Minibinder mutants against the Saprospira grandis DUF7793 domain-containing protein

The target is the DUF7793 domain-containing protein from Saprospira grandis.

Target sequence: MDCGHLSFIANSNIILLRIEANYYMEQADSLSVRKNLRILAAQKESPVYLLVDMRQIKGASAAGRKVFADKEEPLAEVCALWVKSPLSKLLGNFLLGINKPVFPAAVFKQKEKAIAWIQEQIKE

Starting minibinder: QKPAFSSGDFDDEFISEEDLELLVNILSSAIEDIKEAVQEGDYKEAAELLRGMAQLLRDFIELLKENQ

Predicted complex (target, then binder):
């Protein structure tokens, strides 16, 4: 995928998506992410638990964002968005308000807080 | 980018050029959502999107005040 890289976080079923620096997400990128997330999670017979490193993202088109909010083929069971700044946190929360996913999603500036939050969602 | 002694490159720097570019790109793409809602005649959705954008801009102004 040109938009980024997927990997498991050590000792977990959480998948890290690291979005490439200065990448502008289009619909095709988001669809490719969804496809590859399902393949990777299936290796562990796990739902998709997603941490998105978007600290260096350039933007996302309306069509790309709608894949995130797709009700028919949800991207994940839970997703944390990892951002770098107070402004990008405001933007992440705004995006969750206009492209509201059917799964729990939240925005964090700290990787460890994002991971802990995902783990809390899994326990239910 | 700030001086190199900032570990992890995530100092609490005010607002970077990258942040402003992201803001502009996100606002631009959100306008496409609004245009689509208006074209479909869903004026309630369009108004809700505009309200959300107004709140985002208000929060941005408050962030500016916190950092002078």
């Amino acid at each position: 995928m040109d938009c980024g890289h997927l990997s498991f976080i050590a000792n977990s079923n959480i998948i890290l998506l690291r979005i490439e620096a200065n990448y502008y997400m289009e619909q095709a990128d988001s669809l490719s992410v969804r496809k590859n997330l399902r393949i990777l999670a299936a290796q562990k017979e796990s739902p998709v638990y997603l941490l998105v490193d978007m600290r260096q993202i350039k933007g996302a088109s309306a069509a790309g964002r709608k894949v995130f909010a797709d009700k028919e083929e949800p991207l994940a069971e839970v997703c944390a968005l990892w951002v770098k700044s107070p402004l990008s946190k405001l933007l992440g929360n705004f995006l969750l308000g206009i492209n509201k996913p059917v799964f729990p999603a939240a925005v964090f500036k700290q990787k460890e807080k994002a991971i802990a939050w995902i783990q809390e969602q899994i326990k239910e | 980018q700030k001086p190199a002694f900032s570990s992890g490159d995530f100092d609490d720097e005010f607002i970077s050029e990258e942040d402003l570019e992201l803001l502009v790109n996100i606002l631009s793409s959100a306008i496409e959502d609004i245009k689509e809602a208006v074209q479909e005649g869903d004026y309630k959705e369009a108004a809700e999107l505009l309200r959300g954008m107004a709140q985002l801009l208000r929060d941005f102004i408050e962030l500016l005040k916190e950092n002078q």

All structures and outcomes here are computed predictions, not lab measurements.

With L22V, E32Q, E36L and F60D applied to the starting binder, our first baseline, binding is presumably much reduced. The model cannot place this mutant reliably, so only the old contacts offer clues. In helix 2, the binder's L22 rests on target I57 and L91 and its E36 pairs with target K66, while E32 only grazes the surface. F60D, in helix 3, would put a charge against the target's hydrophobic L87, a plausible cost.

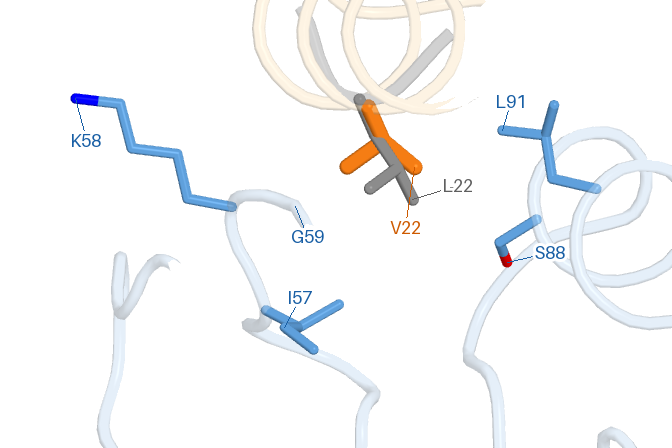
L22V, overlaid on the baseline pose, near target I57, S88 and L91, with the old side chain gray, the new one orange and target residues blue. The close-ups each come from a single predicted structure, whose polar contacts are dashed; the description keeps to bonds found in a majority of the models.

Probably, D19H, E21K, L22I and E36K leave the binder binding far less tightly. No dependable pose emerges. Binder D19 normally hydrogen bonds to target S85, and the new lysines at 21 and 36 would face target K58 and K66. Charge repulsion may therefore add to any misfit at 19 or 22.

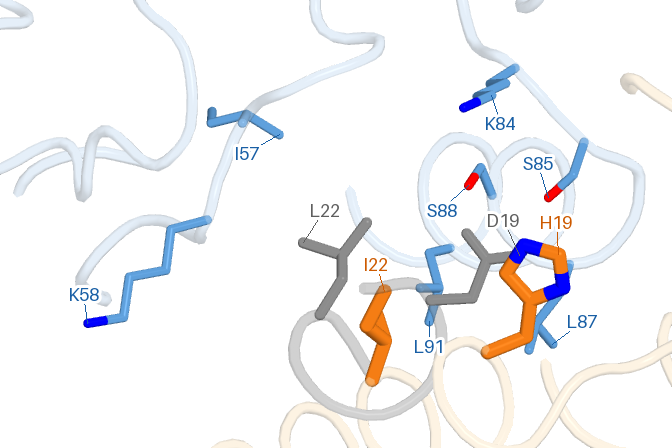
L22I and D19H near target I57, S85, L87 and L91.

Per the model, I26M with D59P probably impairs recognition of the target. Binder M26 reaches target G59 and A60 and keeps L91 and L95, but gives up F94. P59 scarcely meets target L90, where the aspartate sat, and binder L23 and L63 also lose contacts. Proline may distort helix 3, though the methionine could share the blame.

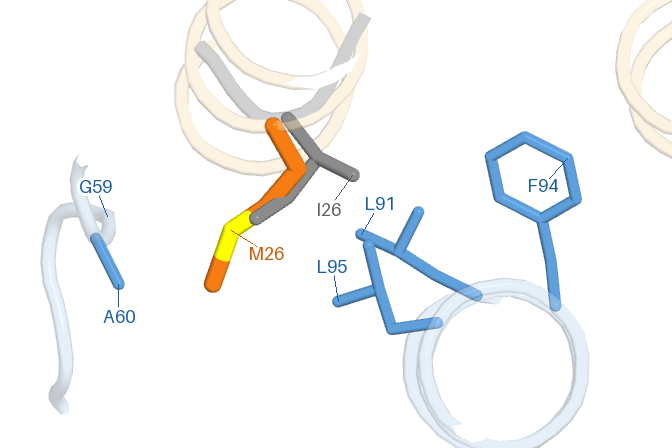
I26M among target G59, A60, L91, F94 and L95.

After L56I and F60D, the binder is predicted to hold the target much more loosely than the baseline does. Its position is uncertain. In the baseline, binder L56 and F60 cover the hydrophobic patch of target L87, L90, L91 and F94. Isoleucine branches closer to the backbone than leucine and aspartate is costly to bury, so either could spoil that fit.

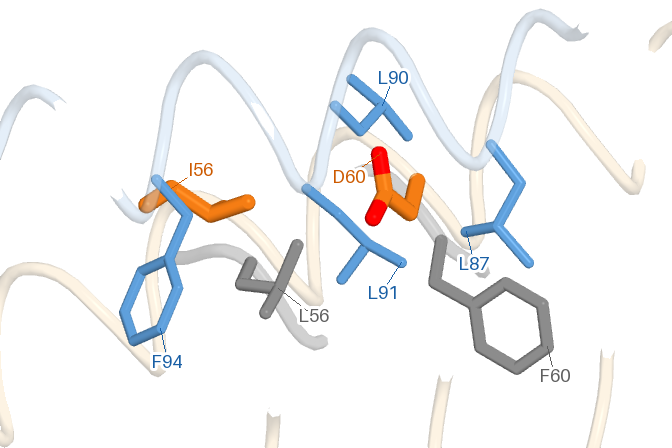
L56I and F60D, overlaid on the baseline pose, beside target L87, L90, L91 and F94.

With L22I and N25R applied, binding presumably drops sharply. The model finds no convincing complex. Binder N25 ordinarily lies against target Y24 and hydrogen bonds to the backbone of target K58, a short-range arrangement that a long arginine may not reproduce. The effect of reshaping the binder's L22 cannot be separated from this.

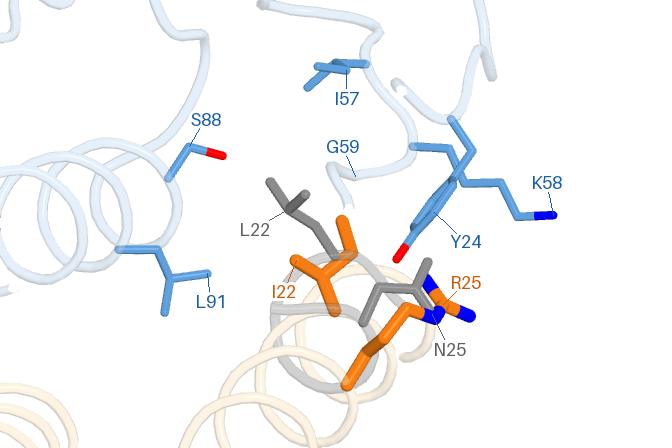
L22I and N25R near target Y24, I57, K58 and L91.

L22F and D59Q probably leave the binder binding far less tightly. One enlarges the side chain facing target I57 and L91, and the other removes a charge beside target L90. With no trustworthy pose, the contacts do not explain the loss.

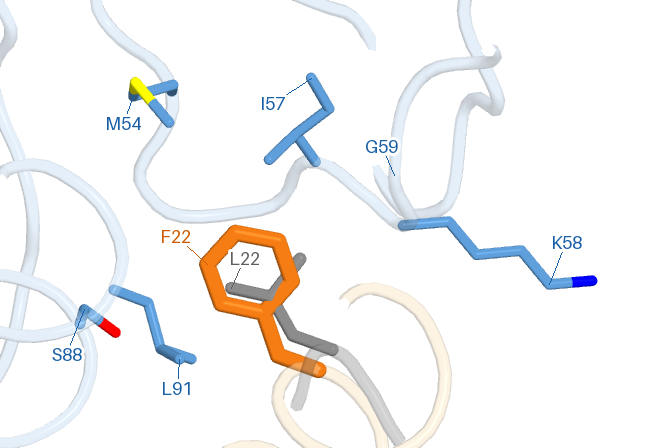
L22F near target M54, I57, S88 and L91.

Per the model, E36P with L56I probably impairs recognition severely. The mutant has no reliable placement. Proline removes the acid that pairs with target K66 and may bend helix 2. L56I again alters the side chain over target L90, L91 and F94, and again has a partner that could account for the result.

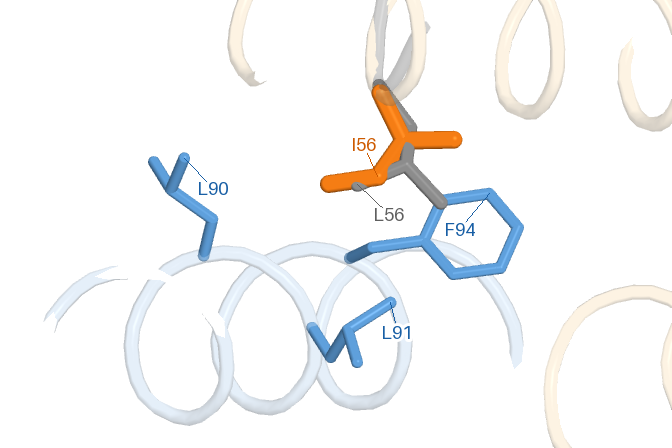
L56I beside target L90, L91 and F94.

After S29R, A30L, D33R and L49V, the binder's expected hold is far looser than the baseline's. The model settles on no pose. Binder S29 normally hydrogen bonds to the target's A60 backbone and R65, and binder D33 forms a salt bridge with that same arginine. Arginines at both positions would probably repel it. A30L also adds bulk against target F94, while L49V shortens the reach toward target I98.

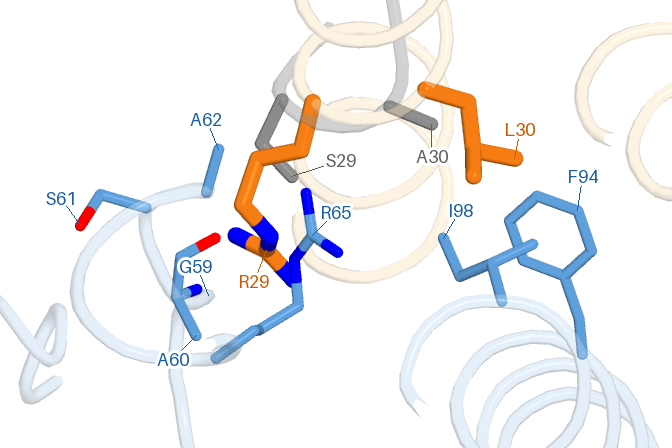
S29R and A30L, overlaid on the baseline pose, near target A60, S61, R65 and F94.

With E18R and E48R applied, binding is presumably enhanced. Binder E18 only brushes target K84, whereas R18 hydrogen bonds to target N22 and the backbone of target Q56, also lying against the latter. In helix 3, binder E48 has no lasting contact, but R48 hydrogen bonds to the backbone of target G97 and I98. These end a target helix, where free carbonyls suit arginine's donor groups. Either mutation could supply the gain, and both enter the baseline.

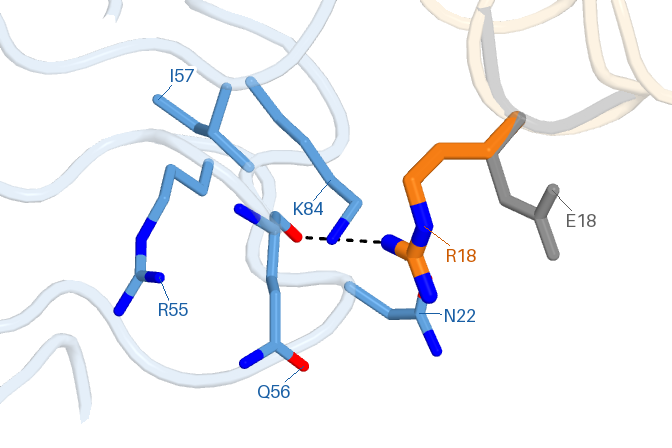
E18R near target N22, Q56 and K84.

Probably, L22W, S29T, R48E and F60L leave the binder binding much less tightly. No credible pose is found. R48E takes away the donors just gained at target G97 and I98. Tryptophan and threonine may crowd the sites at target L91 and R65, respectively, and leucine offers target L87 less surface than phenylalanine does.

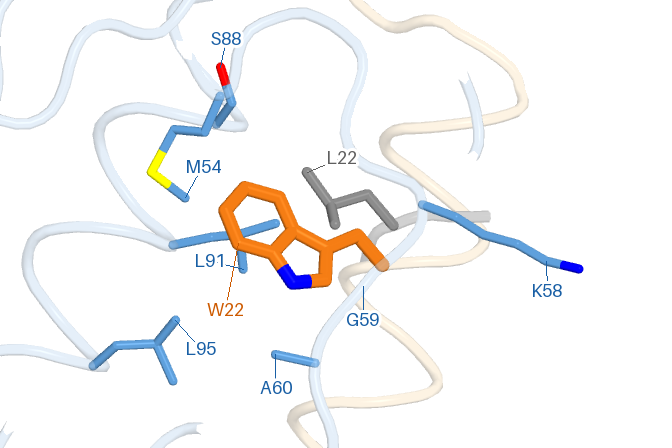
L22W near target M54, S88, L91 and L95.

Per the model, D33K, G52I, L56F and D59F probably impair recognition greatly. Binder K33 loses the salt bridge to target R65 and lies on target I98 instead. In helix 3, I52 meets target F94 and G97, while F56 and F59 touch the same residues as their predecessors. In helix 2, binder D19, L22 and N25 lose their contacts with target S85, I57 and Y24. The added bulk may shift the binder, on top of the lost charge pair.

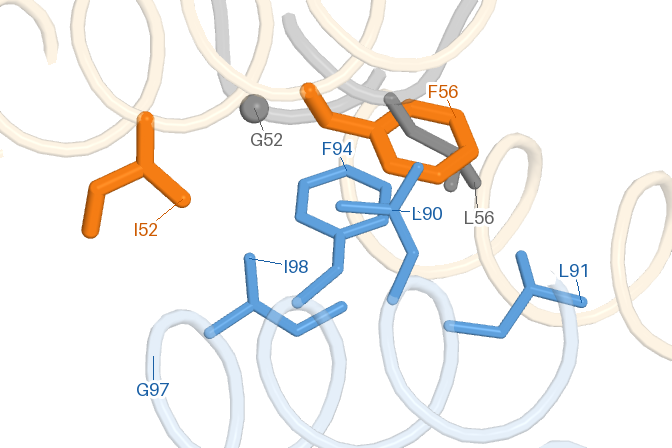
L56F and G52I beside target L90, L91, F94 and G97.

After K2R, D11E, I15M and I26T, the binder is predicted to hold on more tightly than the baseline does. Binder positions 2 and 11 stay clear of the target. In a binder loop, M15 settles on target L87, which isoleucine hardly reached, and the smaller T26 still meets target L91, F94 and L95. Binder E21 gains contact with target K58 and binder L22 with target S88, while D19 leaves L87. Longer reach at 15 and less bulk at 26 may improve the seating, but neither is tested alone. All four mutations join the baseline.

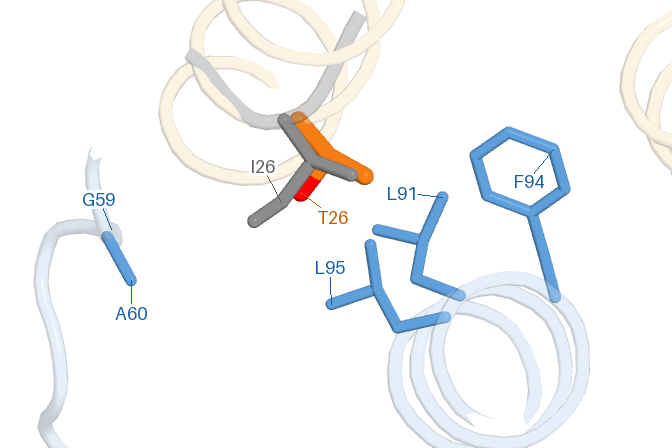
I26T among target G59, A60, L91, F94 and L95.

With F10D and L22F applied, binding is presumably maintained. Binder position 10, in helix 1, is off the interface either way. F22 keeps the leucine's contacts with target S88 and L91 and extends to M54, I57, G59 and L95, while binder R48 comes close to the like-charged target K100. The extra packing brings no net gain, and the baseline stands. The earlier loss with L22F may thus reflect D59Q or the different background, which had the bulkier I26.

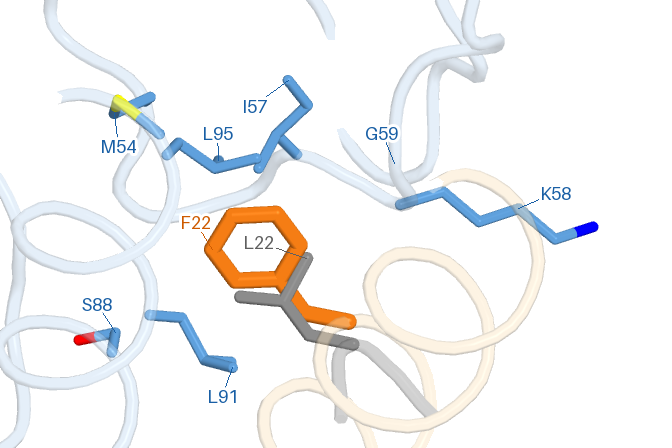
L22F among target M54, I57, G59, S88, L91 and L95.

E13G and R18E probably leave the binder binding about as tightly. Binder loop position 13 makes no lasting contact before or after. Binder E18 trades the arginine's hydrogen bonds at target N22 and Q56 for a salt bridge with target K84, so either charge seems to find a partner. This hints that E48R matters more in the earlier gain. The baseline keeps E13 and R18.

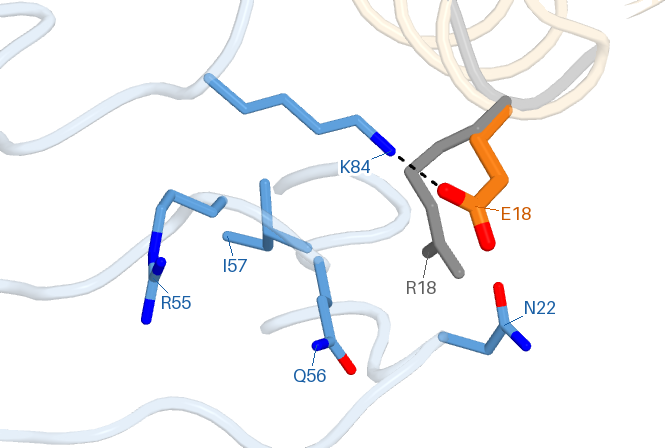
R18E near target N22, Q56 and K84.

Per the model, E21V, L23S, D33R and L56F probably weaken recognition drastically. Binder V21 loses the salt bridge to target K58, and S23 barely reaches target L91, on which the leucine rested. Binder R33 abandons target R65 for hydrogen bonds to N99 and the I98 backbone. F56 adds contact with target L87, but binder N25 comes away from target Y24 and K58. The new contacts apparently cannot make up for the loosening along helix 2.

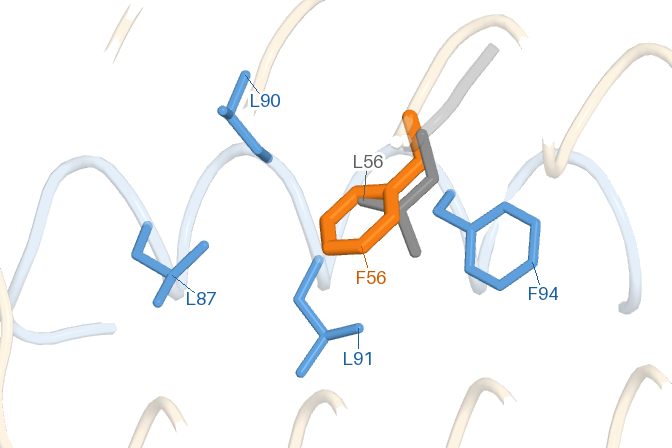
L56F beside target L87, L90, L91 and F94.

After L22S and G52Y, the binder's modelled hold is looser than the baseline's. Binder S22 only skims target I57, K58 and L91, where leucine sat against S88 and L91. Binder Y52 covers target F94, G97 and I98, far more than glycine does, and binder R48 approaches the positive target K100. Lost hydrophobic packing at 22 is a likely cost, though the tyrosine may also contribute.

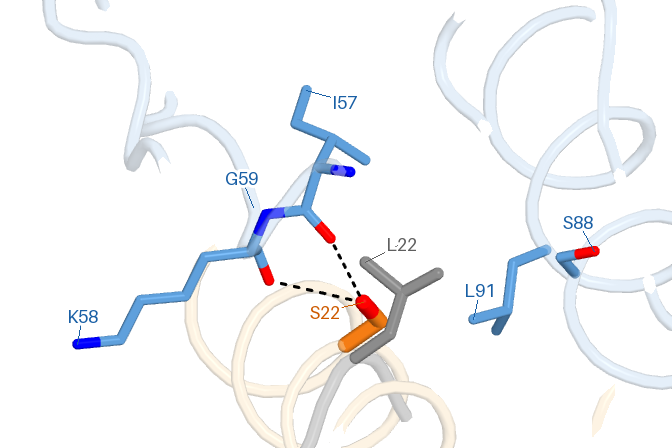
L22S near target I57, K58, S88 and L91.

With E13N, E21D, D33I and L56I applied, binding is presumably much reduced. The pose is unresolved. Binder position 13 is away from the target, but E21D shortens the acid reaching target K58 and D33I removes the one paired with target R65. Every mutant carrying L56I is predicted to fare far worse, which makes it suspect, although it never appears alone.

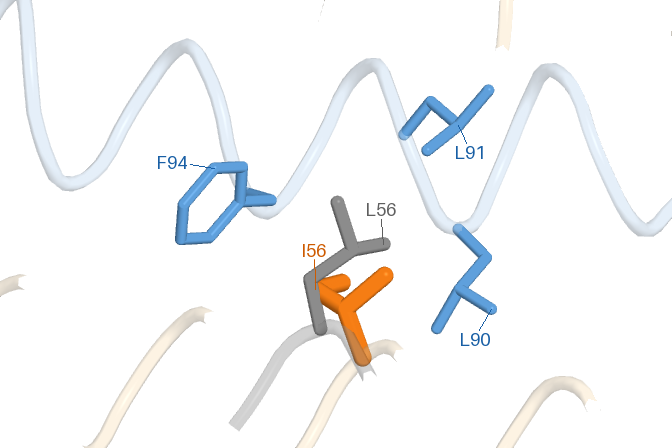
L56I next to target L90, L91 and F94.

Probably, M15N, D33E, R48W and M53I leave the binder binding less tightly. Binder N15 lets go of target L87, and W48 still touches target I98 but lacks the arginine's backbone hydrogen bonds. Binder E33 keeps the R65 salt bridge and adds contacts with target A62, K66 and N99, and I53 stays on target F94. The salt bridge from binder E21 to target K58 also disappears. The contacts point more toward 15 and 48 than toward 33 or 53.

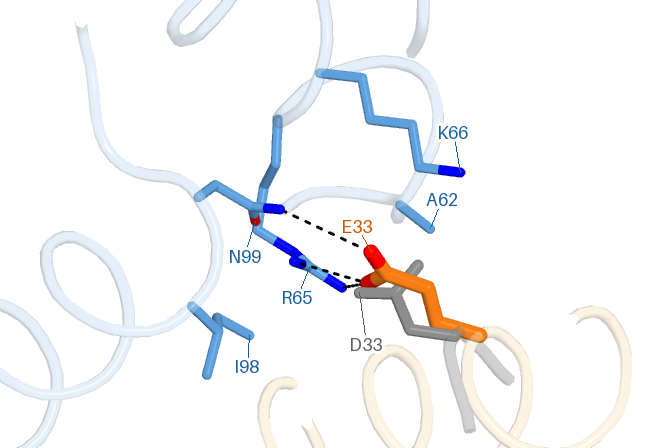
D33E near target A62, R65, K66 and N99.

The best design is the last baseline, carrying K2R, D11E, I15M, E18R, I26T and E48R. It is predicted to bind far better than the start, with a confidently modelled interface.

Final sequence: QRPAFSSGDFEDEFMSERDLELLVNTLSSAIEDIKEAVQEGDYKEAARLLRGMAQLLRDFIELLKENQ

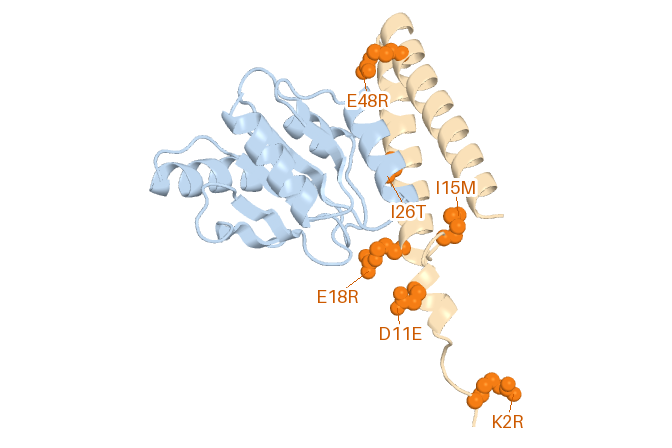
The final complex, with the target pale blue, the binder pale orange and the side chains changed from the start as orange spheres.

The predictions favor a binder that covers the target's hydrophobic stretch from L87 to I98 with closely fitting, mostly nonpolar side chains. Binder M15, F60 and L63 meet L87; L22, L23 and T26 meet L91; A30, M53 and L56 meet F94; and L49 meets I98. Position 22 appears to want leucine, or phenylalanine in the improved background, and 56 is best left as leucine.

Around that core, the model favors acids at binder 21, 33 and 36, facing target K58, R65 and K66. It also favors short polar residues, with binder D19 at target S85, N25 at the K58 backbone and S29 at A60 and R65. Arginine at binder 48 suits the backbone of target G97 and I98, while 18 seems to accept either charge.

Mutations are always combined here, so the cautions are inferences. The predictions disfavor positive residues opposite the target's basic ones, aspartate at binder 60, proline in the contacting helices, and small polar replacements at binder 15, 22 or 23. Added bulk at binder 52 or 56 makes new contacts but appears only in mutants predicted to bind less well.